The target is a DUF3806 domain-containing protein from Aeromicrobium.

Target sequence: MDDVTIEDLTEAEHQWLQALQGGLVQMGVKDAATLCAVFLEAREAWWDLPAAERPDPNPTINAFGAGIGQLFVDDLGLRWALVTDQHGSELGVVGDPSLVLYPTNAVAKRWSGENQSTLEDYLVQVSETVRDLQARRPGQ

Starting nanobody, numbered sequentially rather than by an antibody scheme: QLQLVESGGGLVQAGGSLRLSCTASGSTDIMGWFRQGPGKEREFVAYIMKFNGITYYADSVKGRFTISRDNAKNTLYLQMNSLKSEDTAVYYCAAGSGGRLILDVWGKGTRVTVSS

This is the structural model for those sequences.
Amino acid sequence: MDDVTIEDLTEAEHQWLQALQGGLVQMGVKDAATLCAVFLEAREAWWDLPAAERPDPNPTINAFGAGIGQLFVDDLGLRWALVTDQHGSELGVVGDPSLVLYPTNAVAKRWSGENQSTLEDYLVQVSETVRDLQARRPGQ
Amino acid sequence: QLQLVESGGGLVQAGGSLRLSCTASGSTDIMGWFRQGPGKEREFVAYIMKFNGITYYADSVKGRFTISRDNAKNTLYLQMNSLKSEDTAVYYCAAGSGGRLILDVWGKGTRVTVSS
């Protein structure tokens, strides 16, 4: 049984997320559609390199994770939080009563190919699921 | 274990310049500068991504501060120009261990004091 601890972000953590999102804007991201398009371009360019020449993708994955998570915050009324379990801490997106999303993990899985669905599919499917849950618990 | 060591702080007159350095003991692809002024919470200053050179600055320092990186020395720099009294702070270098989004590795800080 894995208990999860939810903590509010510090101001520094909020500012860090905003800075990563600012970096995405410099890459041409301005909405969900451009986020998904720029992600595909970055992923394709990275995989097209010989394996020995591929840089660590984690900074890019983290930036896109910050971008995806912010779309959920803005569009679904969720919030960023520090989520801690037995494996460590991660920035996640949470909602009541027990919703926890890990956008960075979702991006990582699509970057590696472990999950073959698109980021666009992920956004649509998560948004539909969350809105269905919210419709069942209005005013929560 | 990733370790970060800042240097280059000191006392400087308003309008002056300083260059801060942060040396990492191991490889990291993203690093940032933060600062904490007297009686204030820690705040973001700037970051740079190693592989694509993207930089981002807090509004309060845009046009005055420049972040850069020397990959051969594994060192991050912050060039601070046109310093103001409100730039007085302890400046911290930070990174995520294992490339994580969380900033869980911090240096001990270097003090910058800007006098009028």

All structures and binding effects described here come from computation, not from measurement.

## Trial 1: positions 30 and 101

What does I30->M/L101->H do to the starting nanobody? The modelled interface deteriorates. In the starting design, which remains the current lead, binder I30 touches target W16 and P59, while binder L101 rests against target L17, N62 and L91 and forms a backbone hydrogen bond to W16. Histidine may be too polar for these leucine neighbours, but the variant cannot be placed reliably, and either change could be responsible.

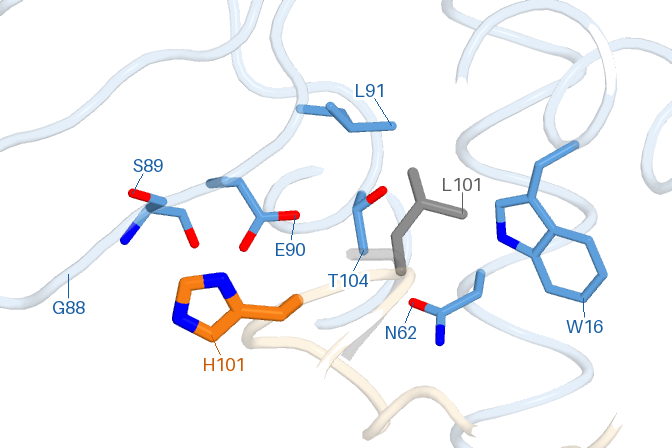
L101->H overlaid on the earlier pose near target W16, N62, L91 and T104, with the old side chain gray, the new one orange and target residues blue. Here and below, any dashes link polar atoms that lie close in one sampled model; a bond that most other predictions lack is treated as absent in the text.

## Trial 2: positions 30 and 101 again

How does I30->G/L101->N fare? This variant is predicted to bind far more weakly. Its position on the target is uncertain, so only the old contacts offer clues. Glycine removes the side chain that met target W16 and P59, and asparagine puts a polar amide where leucine met target L17 and L91. Lost hydrophobic contact is a plausible cause.

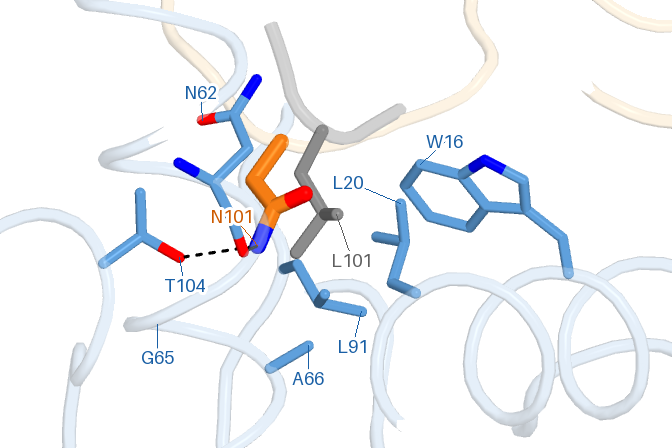
L101->N with target W16, L20, N62, L91 and T104.

## Trial 3: positions 51 and 54

What follows from F51->S/I54->T? The pair is predicted to destabilize the complex. In the current lead, binder F51 lies against target P55, and binder I54 against target Q26 and M27. Smaller, hydroxyl-bearing side chains would probably cover these surfaces less well, though there is no dependable model of the new contacts.

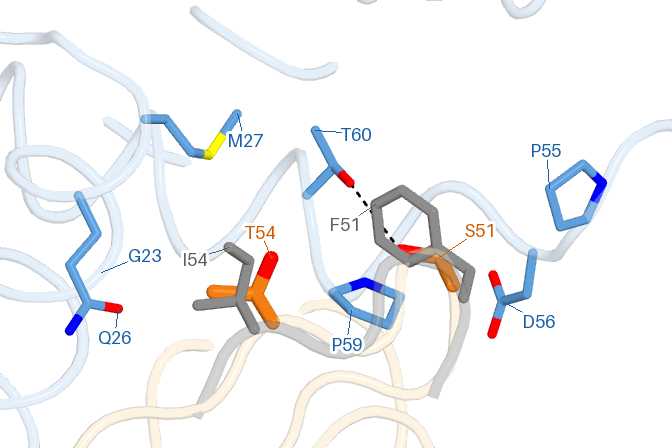
F51->S/I54->T near target Q26, M27, P55 and D56.

## Trial 4: positions 29 and 101

What is the effect of D29->S/L101->Y? Weaker binding is predicted. Serine removes the binder's negative charge beside target D56, which looks helpful on paper, while tyrosine brings a bulky ring to the site lined by target L17, N62 and L91. Crowding is possible, but the variant's placement is unresolved and the two effects cannot be separated.

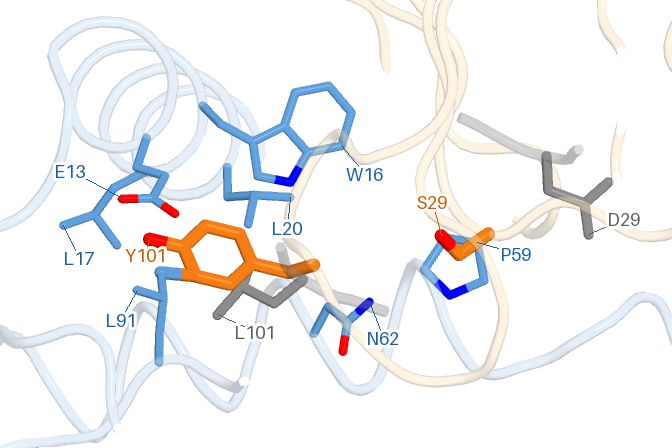
D29->S/L101->Y with target W16, L17, P59, N62 and L91.

## Trial 5: position 96

What happens with G96->P? The modelled interface improves greatly, and this variant becomes the current lead. Neither glycine nor proline keeps a steady hold on the target. Elsewhere, binder M49 now meets target P59 and binder R100 gains a backbone hydrogen bond to target N62, while binder I54 leaves target Q26. Because proline restricts the backbone, it may hold the binder's loop in a shape suited to the target.

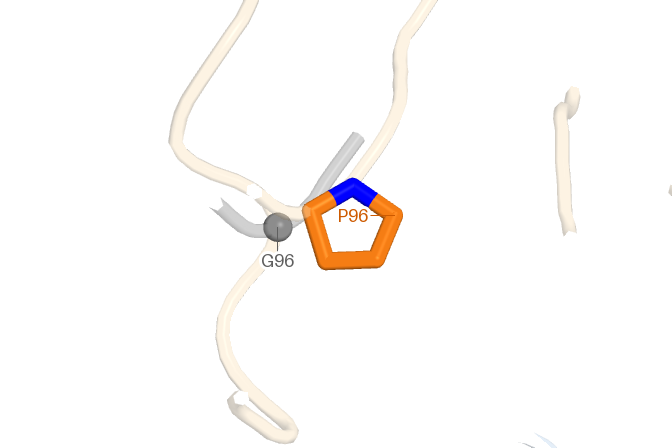
G96->P, with no target residue close enough to be drawn.

## Trial 6: positions 101 and 103

How does the current lead respond to L101->T/L103->G? Predicted binding becomes much weaker. Binder L101 sits among target L17, N62, L91 and T104, and binder L103 leans on target W16. Threonine is shorter than leucine and glycine has no side chain, so the loop presumably loses nonpolar contact at both places, although its new arrangement is uncertain.

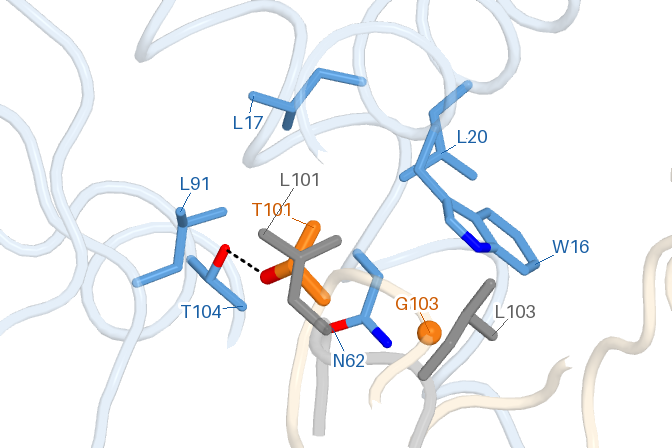
L101->T/L103->G with target W16, L17, N62, L91 and T104.

## Trial 7: positions 54 and 56

Where does I54->N/Y56->I take the design? The modelled interface deteriorates sharply. Binder I54 rested on target M27, whereas asparagine only grazes Q26 and M27. Binder I56 keeps the tyrosine's contacts with target A19 and G22 and adds G23 and Q26. Farther away, binder I30 loses target W16 and P59. Touching more residues locally does not seem to repay those losses.

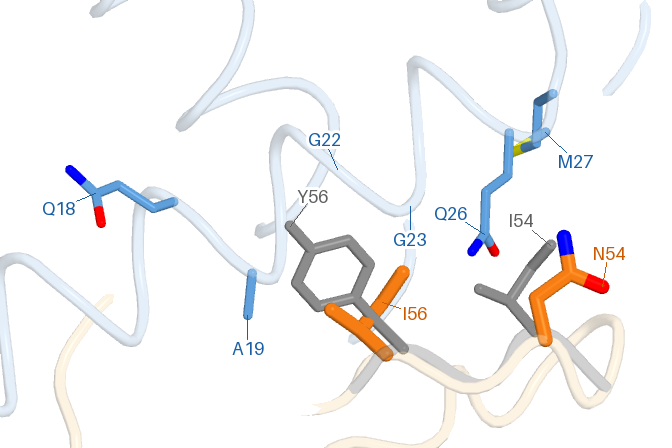
I54->N/Y56->I beside target A19, G22, G23, Q26 and M27.

## Trial 8: position 99

What does G99->L do? It is predicted to destabilize the complex. Leucine reaches target N58, I61 and T104, but the backbone hydrogen bonds from binder positions 99 and 100 to target N62 disappear, and binder G98 bonds there instead. Glycine may allow a backbone shape that matters more than the added hydrophobic contact.

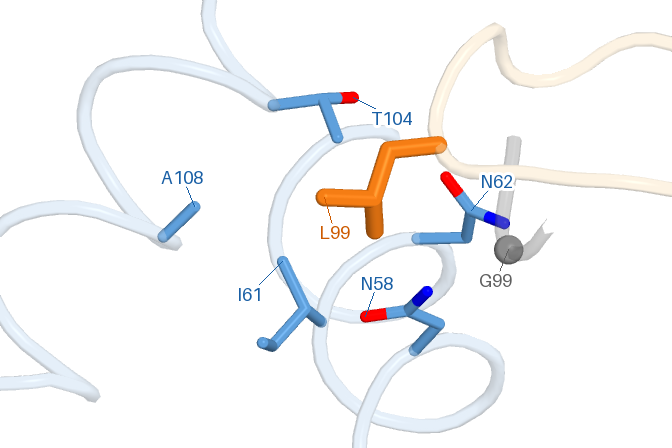
G99->L, with the old binder overlaid on the new pose, near target N58, I61, N62 and T104.

## Trial 9: position 29

How does D29->I affect the complex? The variant is predicted to bind much more weakly. Isoleucine touches target D56 and P59 as aspartate did, and it removes a close pairing of negative charges, so the local contacts do not explain the result. The visible loss lies elsewhere, in the backbone hydrogen bond from binder G99 to target N62.

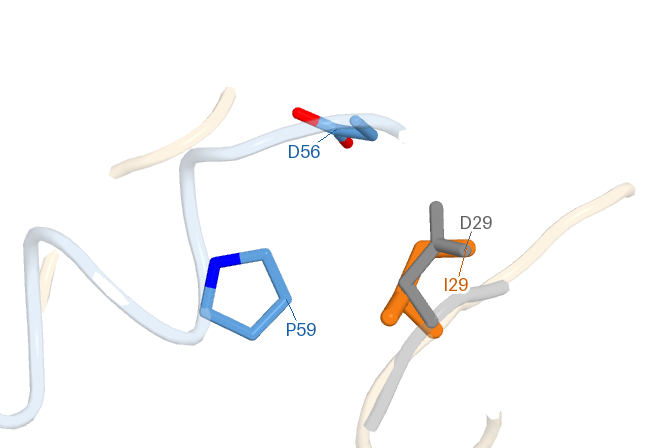
D29->I beside target D56 and P59.

## Trial 10: position 103

What comes of L103->G alone? A large destabilization of the complex is predicted. Leucine covered part of target W16, which glycine cannot do. Binder I102 now touches that ring, but hydrogen bonds are lost from binder G99, R100 and L101 to target N62, S89 and W16, respectively. This suggests that L103 helps seat the whole loop.

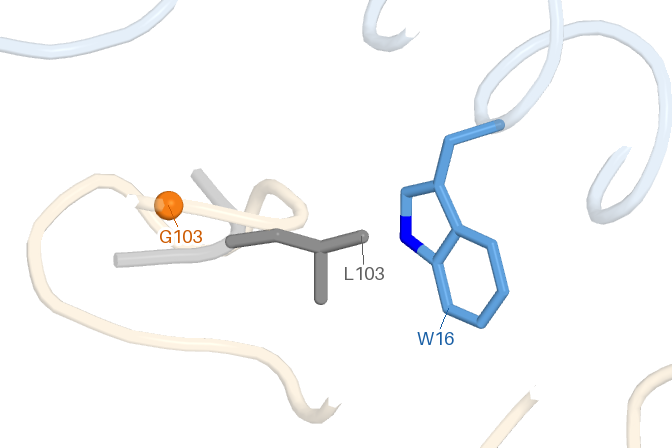
L103->G next to target W16.

## Trial 11: position 54

What is the result of I54->S? The modelled interface deteriorates markedly. Isoleucine lay against target M27, which serine scarcely reaches. Binder F44 also loses target W16, and binder G99 loses its hydrogen bond to target N62. Since this change comes alone, it suggests that position 54 needs enough length to meet the target helix.

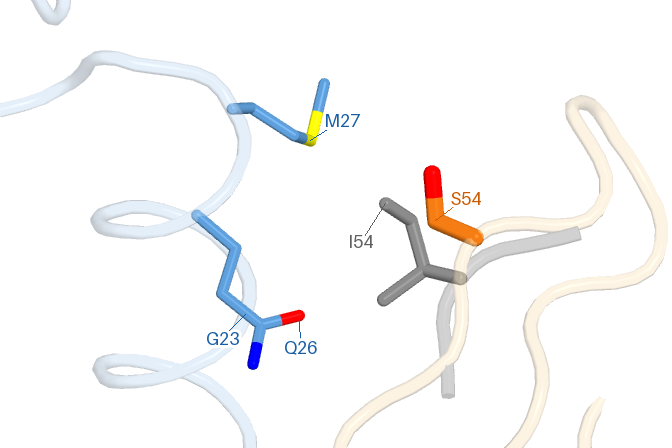
I54->S facing target G23, Q26 and M27.

## Trial 12: position 101

How does L101->Q compare with the current lead? It is predicted to bind more weakly. Glutamine still touches target N62, L91 and T104, and even forms a hydrogen bond to T104, but it gives up target L17 and the backbone hydrogen bond to target W16. In this partly hydrophobic site, a new polar bond apparently cannot replace leucine's fit.

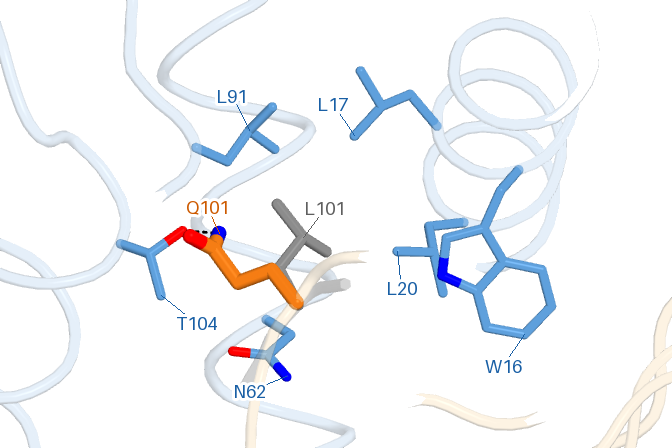
L101->Q among target W16, L17, N62, L91 and T104.

## Trial 13: position 56

What does Y56->H bring? The change is predicted to destabilize the complex severely. Histidine meets target A19 and G22 just as tyrosine did, while binder G99 loses its hydrogen bond to target N62. A smaller, more polar ring may cover this flat stretch of helix less well, but the contacts hardly account for the size of the effect.

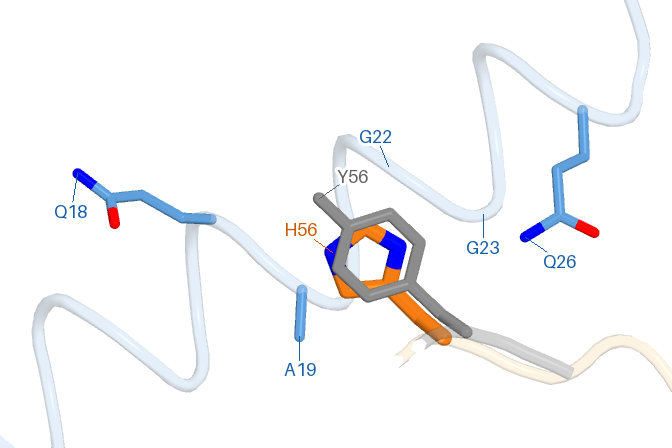
Y56->H near target A19, G22 and Q26.

## Trial 14: positions 47 and 100

What happens with Y47->M/R100->T? The modelled interface deteriorates. Methionine keeps the tyrosine's contacts with target W16, A19 and L20 but lacks its hydrogen bond to the A19 backbone. Threonine retains the backbone bond to target N62 but loses arginine's bond to the backbone of target S89. Either loss could contribute, as could shifts elsewhere, such as binder F51 leaving target W46.

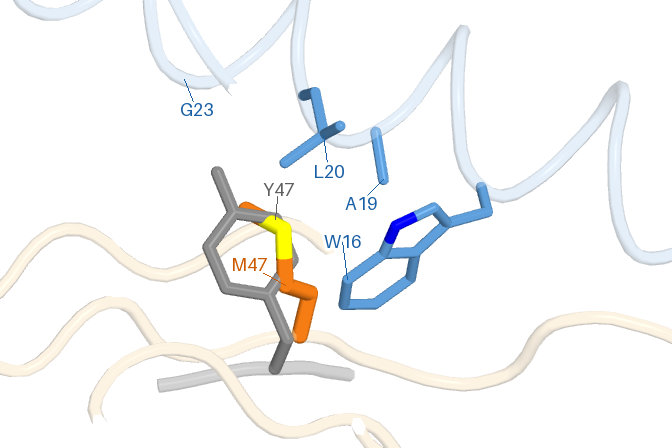
Y47->M with target W16, A19, L20 and G23.

## Trial 15: positions 30 and 54

How does I30->P/I54->L fare? The variant is predicted to bind far more tightly and becomes the current lead, keeping P96. Binder P30 holds on to target W16 but releases P59, while binder L54 keeps target M27 and adds G23. Binder F51 gains target D56 and P57, binder E41 reaches target E11, and binder D29 no longer sits by the like charge of target D56. Binder Y47 loses its hydrogen bond to target A19, so that bond appears dispensable. The binder seems to settle into a better fit, though neither change can be credited alone.

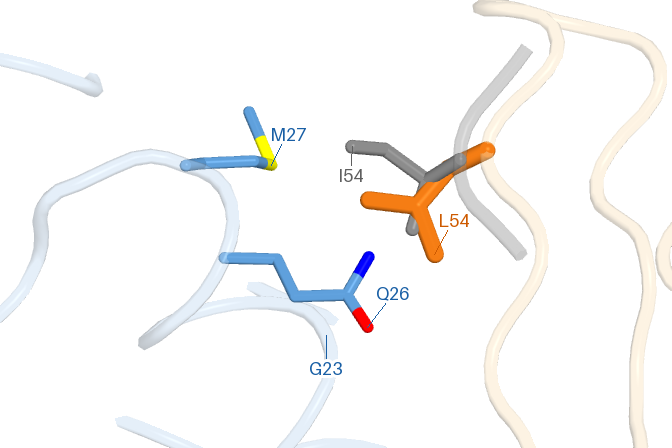
I54->L facing target G23, Q26 and M27.

## Trial 16: positions 29 and 49

What follows from D29->L/M49->L? Much weaker binding is predicted. Binder D29 and M49 both touch target P59 in the current lead. Branched, nonpolar leucines may fit poorly around that proline, but the variant has no trustworthy placement, so the cause stays open.

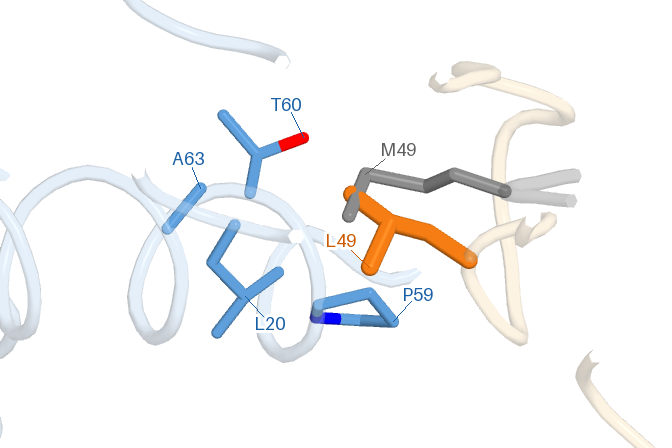
M49->L near target L20, P59, T60 and A63.

## Trial 17: positions 54 and 102

What is the effect of L54->Q/I102->H? Predicted binding is essentially unchanged, and the current lead stays. Glutamine loses target M27 but still touches G23 and forms a hydrogen bond to its backbone. Histidine keeps the backbone bond to target E90 and the contact with L91, touches target E13, L82 and E90, and hydrogen-bonds to E13. Both changes may be neutral, or one may offset the other.

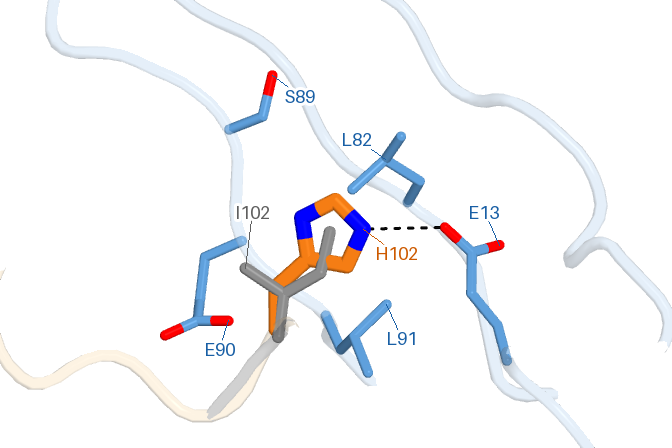
I102->H with target E13, L82, E90 and L91.

## Trial 18: position 47

What does Y47->V do? The modelled interface deteriorates greatly. Tyrosine spanned target W16, A19 and L20, whereas valine reaches only W16. Binder F44 also loses target W16, and binder M49 shifts from target P59 to G23. The short side chain probably leaves a gap against the helix that unsettles its neighbours.

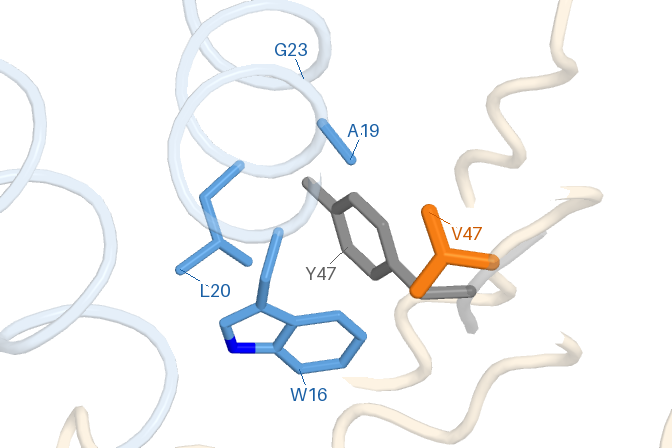
Y47->V with target W16, A19, L20 and G23.

The best design overall comes from trial 15. It carries I30->P/I54->L/G96->P and is predicted to bind far more tightly than the starting nanobody, with a confidently modelled interface.

Final sequence: QLQLVESGGGLVQAGGSLRLSCTASGSTDPMGWFRQGPGKEREFVAYIMKFNGLTYYADSVKGRFTISRDNAKNTLYLQMNSLKSEDTAVYYCAAPSGGRLILDVWGKGTRVTVSS

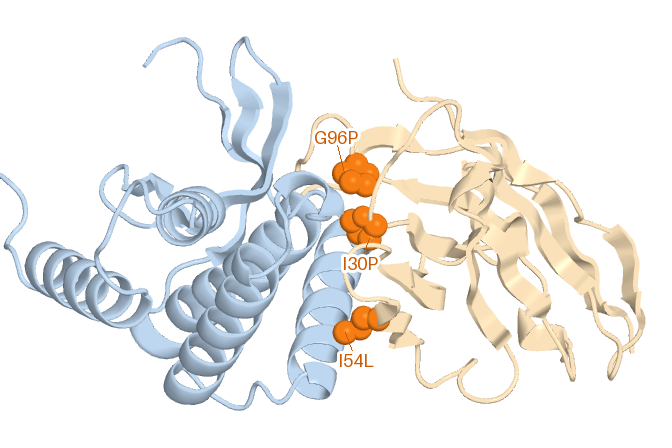
The whole final complex, with the target pale blue, the binder pale orange and the side chains changed by I30->P/I54->L/G96->P as orange spheres.

The predictions favor a binder that covers the target helix from A12 to M27 with aromatic and aliphatic side chains. Target W16 is central, surrounded by binder P30, F34, F44, Y47 and L103. Along this helix, the preferred binder residues are tyrosine at 47 and 56, leucine at 103, and a side chain with enough reach at 54. Leucine there does well together with proline at 30, and glutamine is tolerated alongside histidine at 102.

In the binder's loop from 96 to 103, the predictions favor proline at 96, probably for its shape, glycine at 99 for backbone bonding to target N62, and leucine at 101 against target L17 and L91. They also support keeping binder D29, M49 and F51 by the target stretch from P55 to T60, although M49 and F51 were changed only in pairs.

The changes to avoid are shrinking binder positions 47, 54, 56 or 103, putting a polar residue at 101, adding bulk at 99, and swapping D29 for a hydrophobic residue merely to remove its charge.